The starting design is an antibody Fv set against an NADP-dependent malic enzyme-like protein from Gallionella, possibly just one domain of it. All structures and binding effects described here come from computation, with no experimental measurement behind them.

Target: MPHNHTAILYDHIRFLNSAMQTFQYQPTEQHRAALTATMKNYREAVSRGLAISRAIPPPLEPADNLSDYYRRELNEAMIQFKALPEDGWEALDRLTTGYIKAVQQGKIRP

Starting design: VH: QVQLVQSGAEVKKPGSSVKVSCKVSGGYVLHSYMNWVRQAPGQGLEWMGRIDFYDGTANYAQKFQGRVTITADESTSTAYMELSSLRSEDTAVYYCARQRHSYYLDIWGQGTMVTVSS VL: DIQMTQSPSSLSASVGDRVTITCQASQDIRYYLNWYQHKPGKAPNLLISDATTLQTGVPSRFSGSGSGTHFTFTISSLQPEDIATYYCQHGGRRLPWTFGQGTKLEIK

Co-folded model of the target and the binder:
Amino acid sequence: MPHNHTAILYDHIRFLNSAMQTFQYQPTEQHRAALTATMKNYREAVSRGLAISRAIPPPLEPADNLSDYYRRELNEAMIQFKALPEDGWEALDRLTTGYIKAVQQGKIRP
Amino acid sequence: QVQLVQSGAEVKKPGSSVKVSCKVSGGYVLHSYMNWVRQAPGQGLEWMGRIDFYDGTANYAQKFQGRVTITADESTSTAYMELSSLRSEDTAVYYCARQRHSYYLDIWGQGTMVTVSS
Amino acid sequence: DIQMTQSPSSLSASVGDRVTITCQASQDIRYYLNWYQHKPGKAPNLLISDATTLQTGVPSRFSGSGSGTHFTFTISSLQPEDIATYYCQHGGRRLPWTFGQGTKLEIK
């Protein structure tokens, strides 16, 4: 029988994108922690087998700026982590850390 | 579209060095590796090494350790492969190939022919 | 180092034929096996990543399967433009990455 967890990947992509926008616009410790929590929640959902989706968006357009680059790379890495969870976390963690540093260093503006 | 553009063909004498460039156009390289793969005439593909644009860490195949140096300049989105103490068996087409945050080579340069002859 | 052994080394087939190429790894590489097409005068082109994932823009007649140490690449109906040499390559965390010896595919 099919699992009833089928839409969870897109929900997590939306949660991450929203948390990124919030942190980028106002880079407080509270918003940084919320962003990190979004990734931990996604990791947990994948480990429980809850993140199932067949509706993968078409390939992303080339990035217009650094913020758009990180968003696209993180979304792609989330898809790859879901497919290969044992080896995909390192990429997500590196990208999330790099994004946070870029915002804190002022390389990404609101 | 993202493209990898390599420097032109080279003819070298044994014992000399060659440095091939690979420029990424149309995209960011920040969380990418640049891999170097060569193909000698009549032979298959051979992985030589890679560099991480993010932190500058390079890894080399043992066969080339001590003769190959791979570097990157993130500000120009360009990677370089330098092979020293050239021998005739180093005659090959040298490719750069991009690796994002996965374990495959998704975009390849056009190749650079390096000919080593007396 | 992980050795990749392709079979056959060369293959001649007719348009419309089903073509199968195999690749064996000397150690378990799970799903980290990629397939590349290399046409004369061109750069190699990634067709299939991680054993089964067809790359964007690659025709659906190409497919891959397998895991562990044994992998298969299939062209369901050979076309004239498929003349090339095909390579498997292991990925993953273990370096160096190595390619199979290649399979030269020709049309009868």
């Amino acid at each position: 029988m099919p699992h009833n967890h089928t839409a969870i990947l897109y929900d997590h992509i939306r949660f991450l994108n929203s948390a990124m926008q919030t942190f980028q616009y106002q880079p407080t410790e509270q918003h940084r922690a919320a962003l990190t929590a979004t990734m931990k929640n996604y990791r947990e959902a994948v480990s429980r087998g809850l993140a199932i989706s067949r509706a993968i968006p078409p390939p992303l357009e080339p990035a217009d700026n650094l913020s758009d680059y990180y968003r696209r790379e993180l979304n792609e890495a989330m898809i790859q982590f879901k497919a290969l969870p044992e080896d995909g976390w390192e990429a997500l963690d590196r990208l999330t850390t790099g994004y946070i540093k870029a915002v804190q260093q002022g390389k990404i503006r609101p | 579209q993202v493209q990898l553009v390599q420097s032109g063909a080279e003819v070298k004498k044994p014992g000399s060095s060659v440095k091939v460039s690979c420029k990424v156009s149309g995209g960011y390289v920040l969380h990418s590796y640049m891999n170097w793969v060569r193909q000698a005439p009549g032979q298959g593909l051979e992985w030589m090494g890679r560099i991480d644009f993010y932190d500058g860490t390079a890894n080399y195949a043992q066969k080339f350790q001590g003769r190959v140096t791979i570097t990157a300049d993130e500000s120009t989105s360009t990677a370089y492969m330098e092979l020293s103490s050239l021998r005739s068996e180093d005659t090959a087409v040298y490719y750069c190939a991009r690796q994002r945050h996965s374990y495959y080579l998704d975009i390849w340069g056009q190749g650079t022919m390096v000919t080593v002859s007396s | 180092d992980i050795q990749m052994t392709q079979s056959p080394s060369s293959l001649s087939a007719s348009v419309g034929d089903r073509v199968t190429i195999t690749c064996q790894a000397s150690q378990d590489i799970r799903y980290y096996l990629n397939w590349y097409q290399h046409k004369p005068g061109k750069a190699p082109n990634l067709l299939i990543s991680d054993a089964t994932t067809l790359q964007t823009g690659v025709p659906s007649r190409f497919s891959g399967s397998g895991s562990g140490t044994h992998f298969t690449f299939t062209i369901s109906s050979l076309q004239p433009e498929d003349i090339a040499t095909y390579y498997c390559q292991h990925g993953g965390r273990r370096l160096p990455w190595t390619f199979g010896q290649g399979t030269k595919l020709e049309i009868k």

Residues are numbered sequentially along each chain, not by an antibody scheme. In CDR-H1, heavy-chain Y28 lies along target A63, N65, L66 and Y69, while heavy-chain L30 and H31 meet the helical target tyrosines Y69 and Y70. Heavy-chain D52 and Y54 in CDR-H2 engage target R94. In CDR-H3, heavy-chain R100 pairs with target E73, and heavy-chain H101 sits against the helical surface around target A77 and A91. Light-chain R30, Y32 and R93 face an acidic patch formed by target E86, D87 and E90.

Each mutant is built on and compared with the reference, the best design up to that point.

What does heavy-chain S102T do in CDR-H3?

Prediction: Computed affinity is essentially unchanged, and the reference stays. Serine and threonine both just graze target Q80, so the extra methyl group seems to find little use. Neighboring heavy-chain H101 gains a hydrogen bond to the backbone of target E73, without evident benefit.

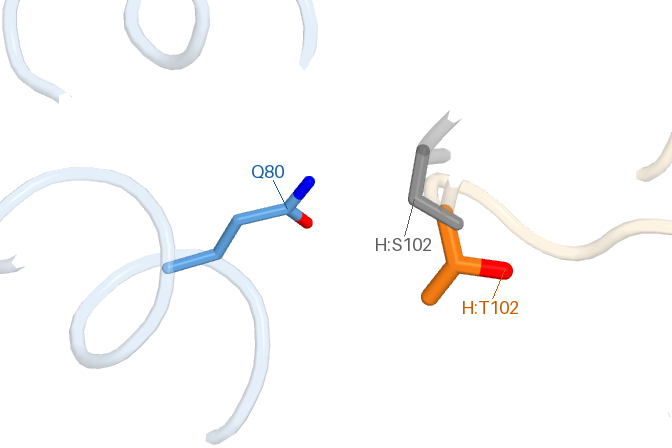
Heavy-chain S102T beside target Q80, with the old side chain in gray, the new one in orange and target residues in blue. In every panel, a dashed line is a polar contact in that particular model; the text follows the consensus of the predictions, so the two can differ.

How does light-chain R93Y in CDR-L3 fare?

Prediction: It is predicted to destabilize the complex and is dropped. The arginine forms salt bridges with target D87 and E90, whereas the tyrosine mutant cannot be placed reliably. Losing a positive charge beside these carboxylates is a likely cause.

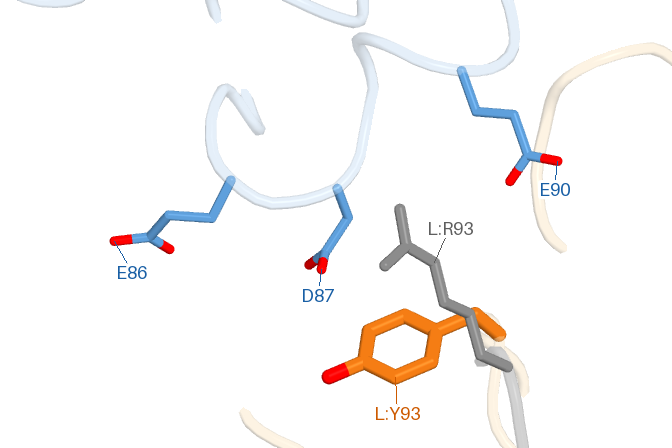
Light-chain R93Y with target E86, D87 and E90.

What follows from heavy-chain Y33N in CDR-H1?

Prediction: Predicted binding holds level, so the reference is retained. The tyrosine only brushes target R94, and the shorter asparagine makes no lasting contact. Heavy-chain H101 also loses touch with target L95, but neither loss appears to matter much here.

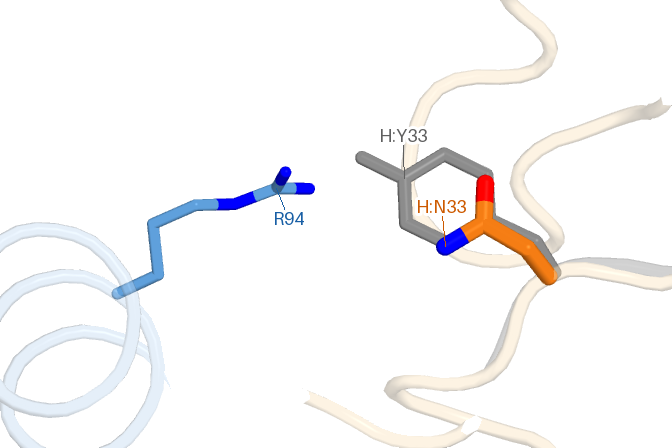
Heavy-chain Y33N near target R94.

What happens with heavy-chain H101Y in CDR-H3?

Prediction: The mutant is neither a better nor a poorer predicted binder, and it is not kept. Histidine hydrogen-bonds to target E73 and Q80 and rests against E76, A77, A91 and L95. Tyrosine keeps the E76, A77 and A91 contacts and bonds to the A77 backbone instead, which suggests that the histidine's hydrogen bonds are replaceable.

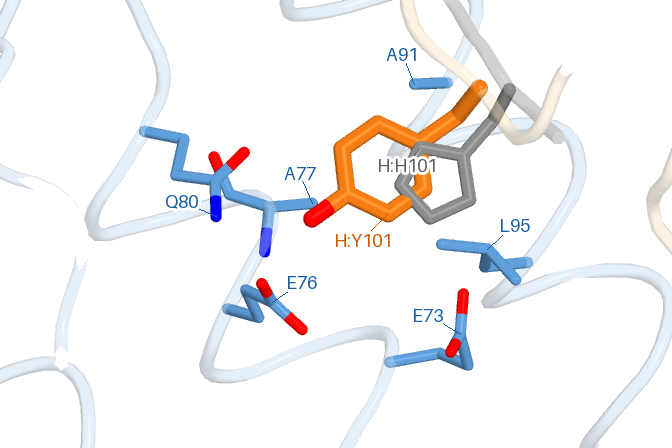
Heavy-chain H101Y among target E73, E76, A77, Q80, A91 and L95.

What is the effect of heavy-chain L30E in CDR-H1?

Prediction: Predicted affinity falls, and leucine stays. Leucine lies against target Y69 and Y70. Glutamate keeps Y69 and adds a backbone hydrogen bond to it, but loses Y70, while heavy-chain H31 gives up its own hold on Y69. A carboxylate probably suits this aromatic surface less well than a hydrocarbon side chain does.

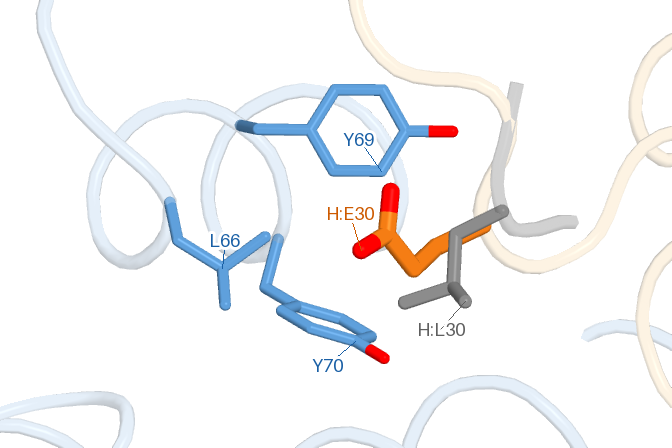
Heavy-chain L30E with target L66, Y69 and Y70.

How does heavy-chain H101F compare?

Prediction: This substitution is predicted to stabilize the complex, and the mutant becomes the reference. The histidine's hydrogen bonds to target E73 and Q80 give way to a phenyl ring fitted against E73, E76, A77, Q80 and A91. The alanines and the carbon stretches of the polar side chains plausibly favor a nonpolar ring. Tyrosine brought no such gain, perhaps because its hydroxyl is costly to accommodate.

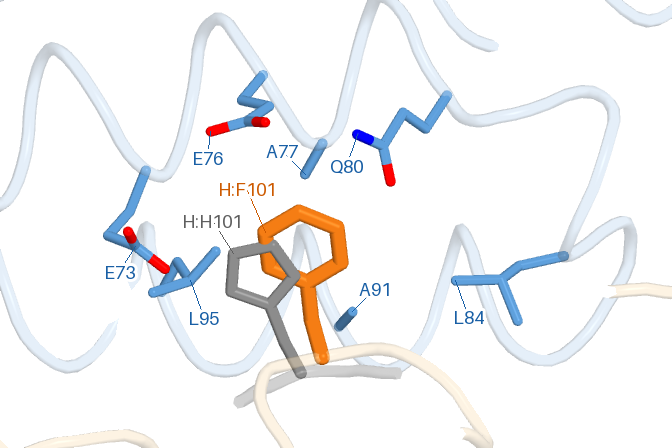
Heavy-chain H101F among target E73, E76, A77, Q80, A91 and L95.

What does heavy-chain H31R do in CDR-H1?

Prediction: It makes a much poorer predicted binder and is discarded. Histidine nestles against target Y69, Y70 and L95, hydrogen-bonding to Y70 and, through its backbone, to Y69. The arginine mutant has no dependable modelled arrangement. A long cation may fit badly in this largely hydrophobic spot close to target R94.

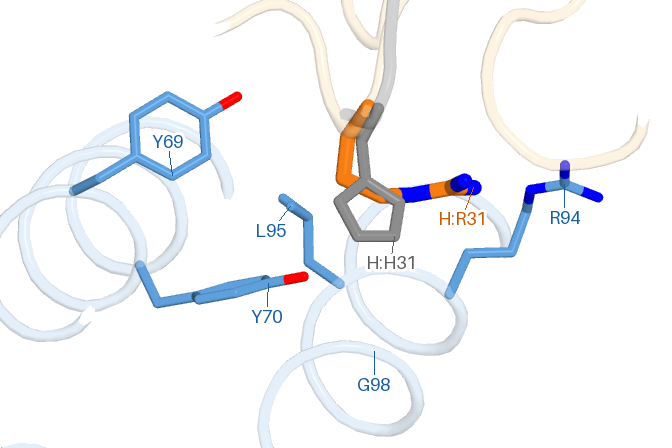
Heavy-chain H31R with target Y69, Y70, R94, L95 and G98.

What comes of combining heavy-chain L30I with light-chain Y31R?

Prediction: Predicted affinity rises, and both substitutions enter the reference. Isoleucine stays against target Y69 but lets go of Y70. In CDR-L1, the tyrosine only skims target A83 and L84, whereas arginine hydrogen-bonds to the A83 backbone and leans on L84. These added contacts could explain the gain, but neither substitution is tested alone, so the credit belongs to the pair.

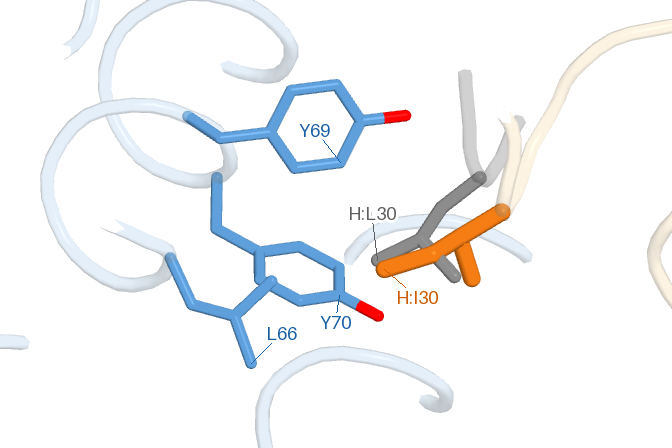
Heavy-chain L30I with target L66, Y69 and Y70.

What about heavy-chain R100I together with light-chain Y32L?

Prediction: The pair is predicted to destabilize the complex severely, and the reference stands. Heavy-chain R100 forms salt bridges with target E73 and E76, and light-chain Y32 contacts target L84 and hydrogen-bonds to D87. The mutant's position on the target is uncertain. Neither aliphatic replacement can offer these polar interactions, though their shares of the loss cannot be separated.

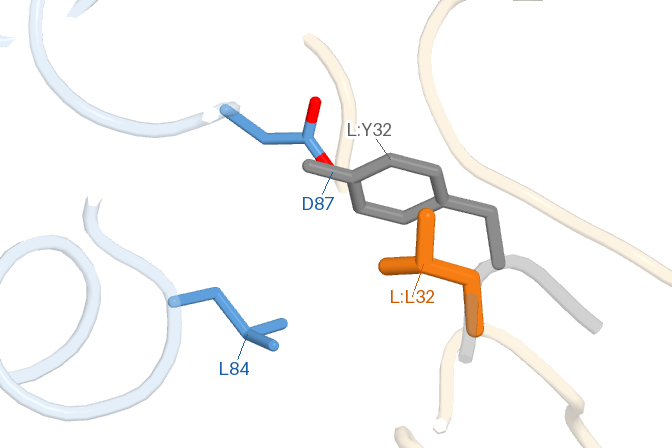
Light-chain Y32L with target L84 and D87.

What happens with heavy-chain H31M?

Prediction: The mutant is a better predicted binder and takes over as the reference. Methionine gives up the hydrogen bond to target Y70 but keeps contact with Y69, Y70 and L95 and extends to R94 and G98. Its backbone now bonds to both Y69 and R94. A flexible, uncharged chain seems to fill this space more fully than histidine.

Nearby, heavy-chain I30 shifts from target Y69 to L66. Heavy-chain Y33 and Y54 settle against target R94, with Y33 losing a hydrogen bond to it.

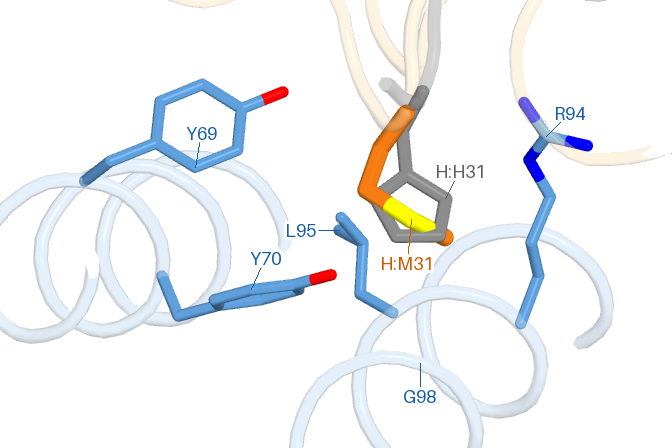
Heavy-chain H31M with target Y69, Y70, R94, L95 and G98.

How does heavy-chain M31F fare?

Prediction: Predicted affinity falls sharply, so methionine remains. Phenylalanine still reaches target Y70, R94, L95 and G98, but loses the packing against Y69 and the backbone bond to R94. Heavy-chain Y54 also parts from target G98, and heavy-chain F101 from target L95. The ring may be too bulky and rigid for the site, unsettling its neighbors.

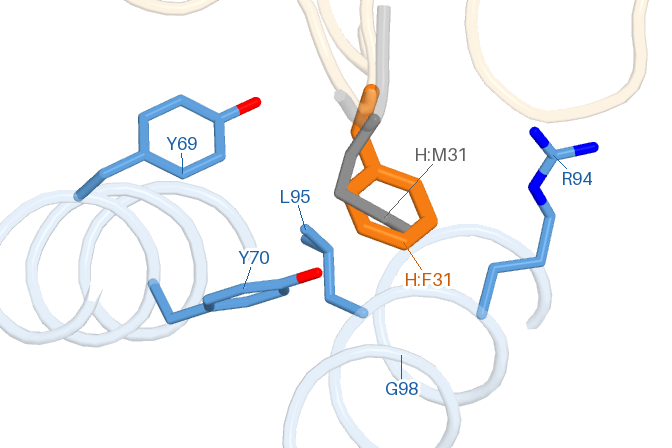
Heavy-chain M31F with target Y69, Y70, R94, L95 and G98.

What does light-chain Y32H/R94S do?

Prediction: Computed affinity stays about where it was, and neither substitution is carried forward. Histidine takes the tyrosine's place against target D87 and hydrogen-bonds to it, so another polar ring appears acceptable. Light-chain position 94, in CDR-L3, has no persistent target contact as either arginine or serine.

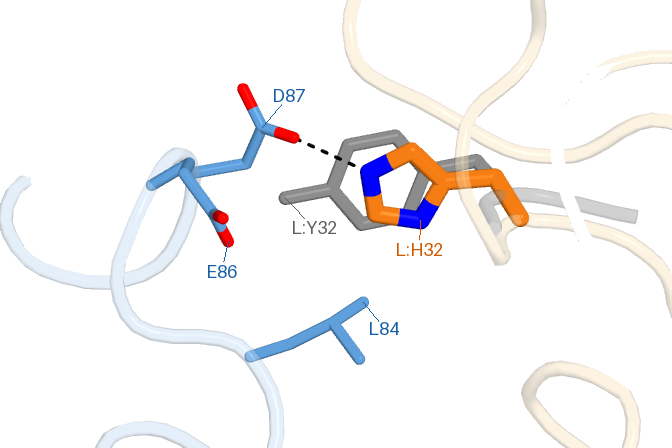
Light-chain Y32H with target L84, E86 and D87.

What follows from heavy-chain Y103F with light-chain R93K?

Prediction: The complex is predicted to be about as stable as before, leaving the reference in place. In CDR-H3, phenylalanine still rests on target D87 but lacks the tyrosine's hydrogen bond to its backbone. Lysine preserves the arginine's contact with D87 and salt bridge to target E90. Keeping the ring and the charge seems to be enough.

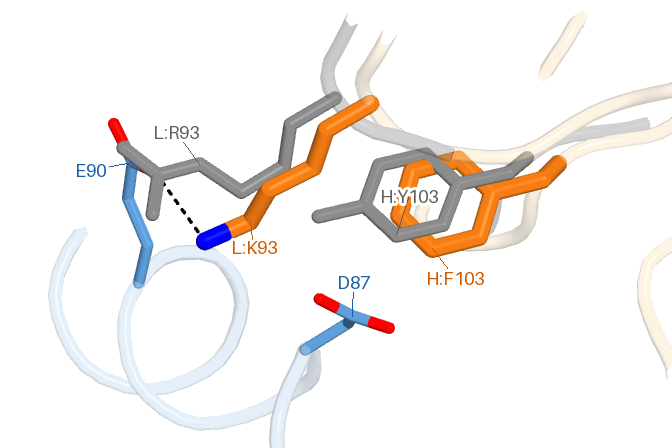
Light-chain R93K and heavy-chain Y103F with target D87 and E90.

What is the effect of light-chain D50V in CDR-L2?

Prediction: There is no clear change in predicted affinity, and aspartate is retained. It lies against target L84, which valine hardly reaches despite being hydrophobic. Heavy-chain S102 gains a hydrogen bond to target Q80 while heavy-chain Y103 loses its bond to the target D87 backbone, and these shifts may offset each other.

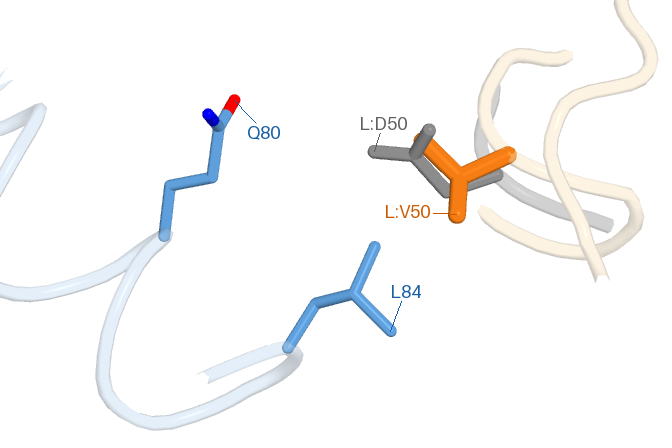
Light-chain D50V with target Q80 and L84.

How does heavy-chain F101E compare?

Prediction: This mutant is a poorer predicted binder and is set aside. Glutamate forms a salt bridge with target R94 and touches A91 and L95, but abandons the ring's contacts with E73, E76, A77 and Q80. Heavy-chain M31 also loses target G98 and its backbone bond to R94. The new ion pair apparently cannot repay the lost packing, and target E73 and E76 may repel the added charge.

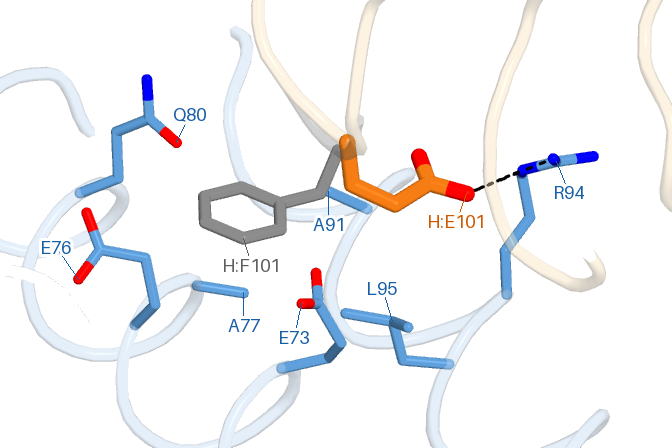
Heavy-chain F101E among target E73, E76, A77, Q80, A91, R94 and L95.

What does heavy-chain S32G do in CDR-H1?

Prediction: It is predicted to destabilize the complex, so serine stays. Serine makes only glancing contact with target Y69 and R94, and glycine makes none that lasts. So small a difference does not readily explain the result, though glycine might loosen the loop beside heavy-chain M31.

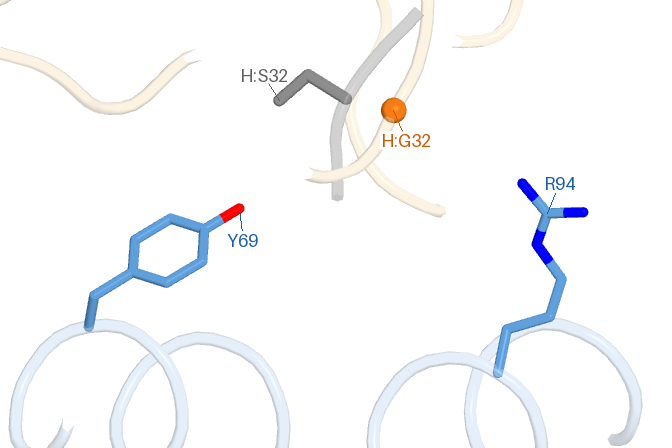
Heavy-chain S32G near target Y69 and R94.

What comes of heavy-chain Y33D/Y103K?

Prediction: Predicted affinity falls steeply, and the pair is not adopted. Heavy-chain Y33 rests against target R94 and heavy-chain Y103 against target D87. Each replacement carries the charge opposite to that partner, yet neither holds a contact, and heavy-chain Y28, I30 and M31 lose interactions with target L66 or Y69. Ring packing may matter more here than charge matching, but the effect of each substitution alone is unknown.

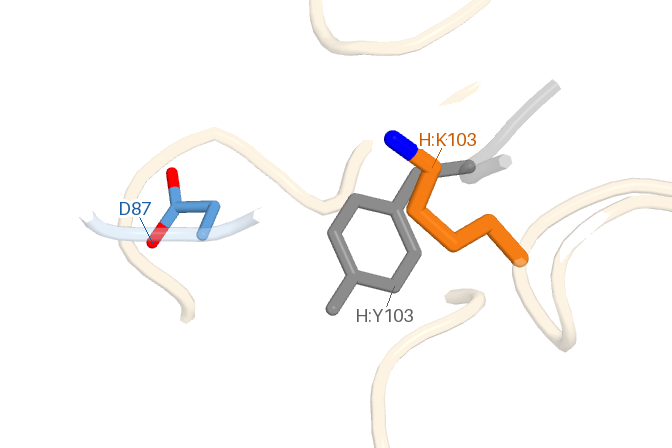
Heavy-chain Y103K near target D87.

The best design overall carries heavy-chain L30I/H31M/H101F and light-chain Y31R. It is a far better predicted binder than the starting design, and its interface is modelled with confidence.

Final design: VH: QVQLVQSGAEVKKPGSSVKVSCKVSGGYVIMSYMNWVRQAPGQGLEWMGRIDFYDGTANYAQKFQGRVTITADESTSTAYMELSSLRSEDTAVYYCARQRFSYYLDIWGQGTMVTVSS VL: DIQMTQSPSSLSASVGDRVTITCQASQDIRRYLNWYQHKPGKAPNLLISDATTLQTGVPSRFSGSGSGTHFTFTISSLQPEDIATYYCQHGGRRLPWTFGQGTKLEIK

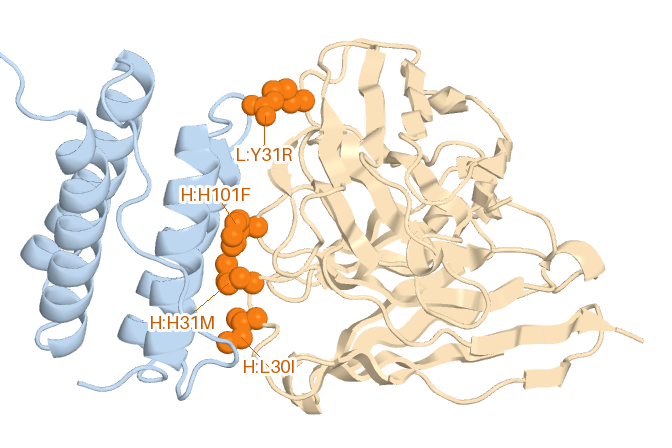
The whole final complex, with the target in pale blue, the binder in pale orange and side chains that differ from the start as orange spheres.

What does this target want from a binder?

The predictions favor well-fitted nonpolar side chains on its helices. Heavy-chain position 31 does best with methionine among target Y69, Y70, R94, L95 and G98, and heavy-chain position 101 with phenylalanine near target A77 and L95. Heavy-chain Y28 and an aliphatic residue at position 30 cover the region around target L66, while heavy-chain Y33, D52 and Y54 surround target R94.

Around the target's acidic residues, the predictions favor positive charges and rings. Heavy-chain R100 pairs with target E73 and E76, light-chain R30 with target D87, and arginine or lysine at light-chain position 93 with target E90. Rings at heavy-chain position 103 and light-chain position 32 lie against target D87. Light-chain R31, favored jointly with heavy-chain I30, meets target L84.

In the heavy chain, the predictions argue against glutamate at 30 or 101, arginine or phenylalanine at 31, glycine at 32, and the Y33D/Y103K pair. They also disfavor light-chain R93Y, and heavy-chain R100I combined with light-chain Y32L. A new hydrogen bond or salt bridge is no assurance of higher predicted affinity, especially when packing is lost in exchange.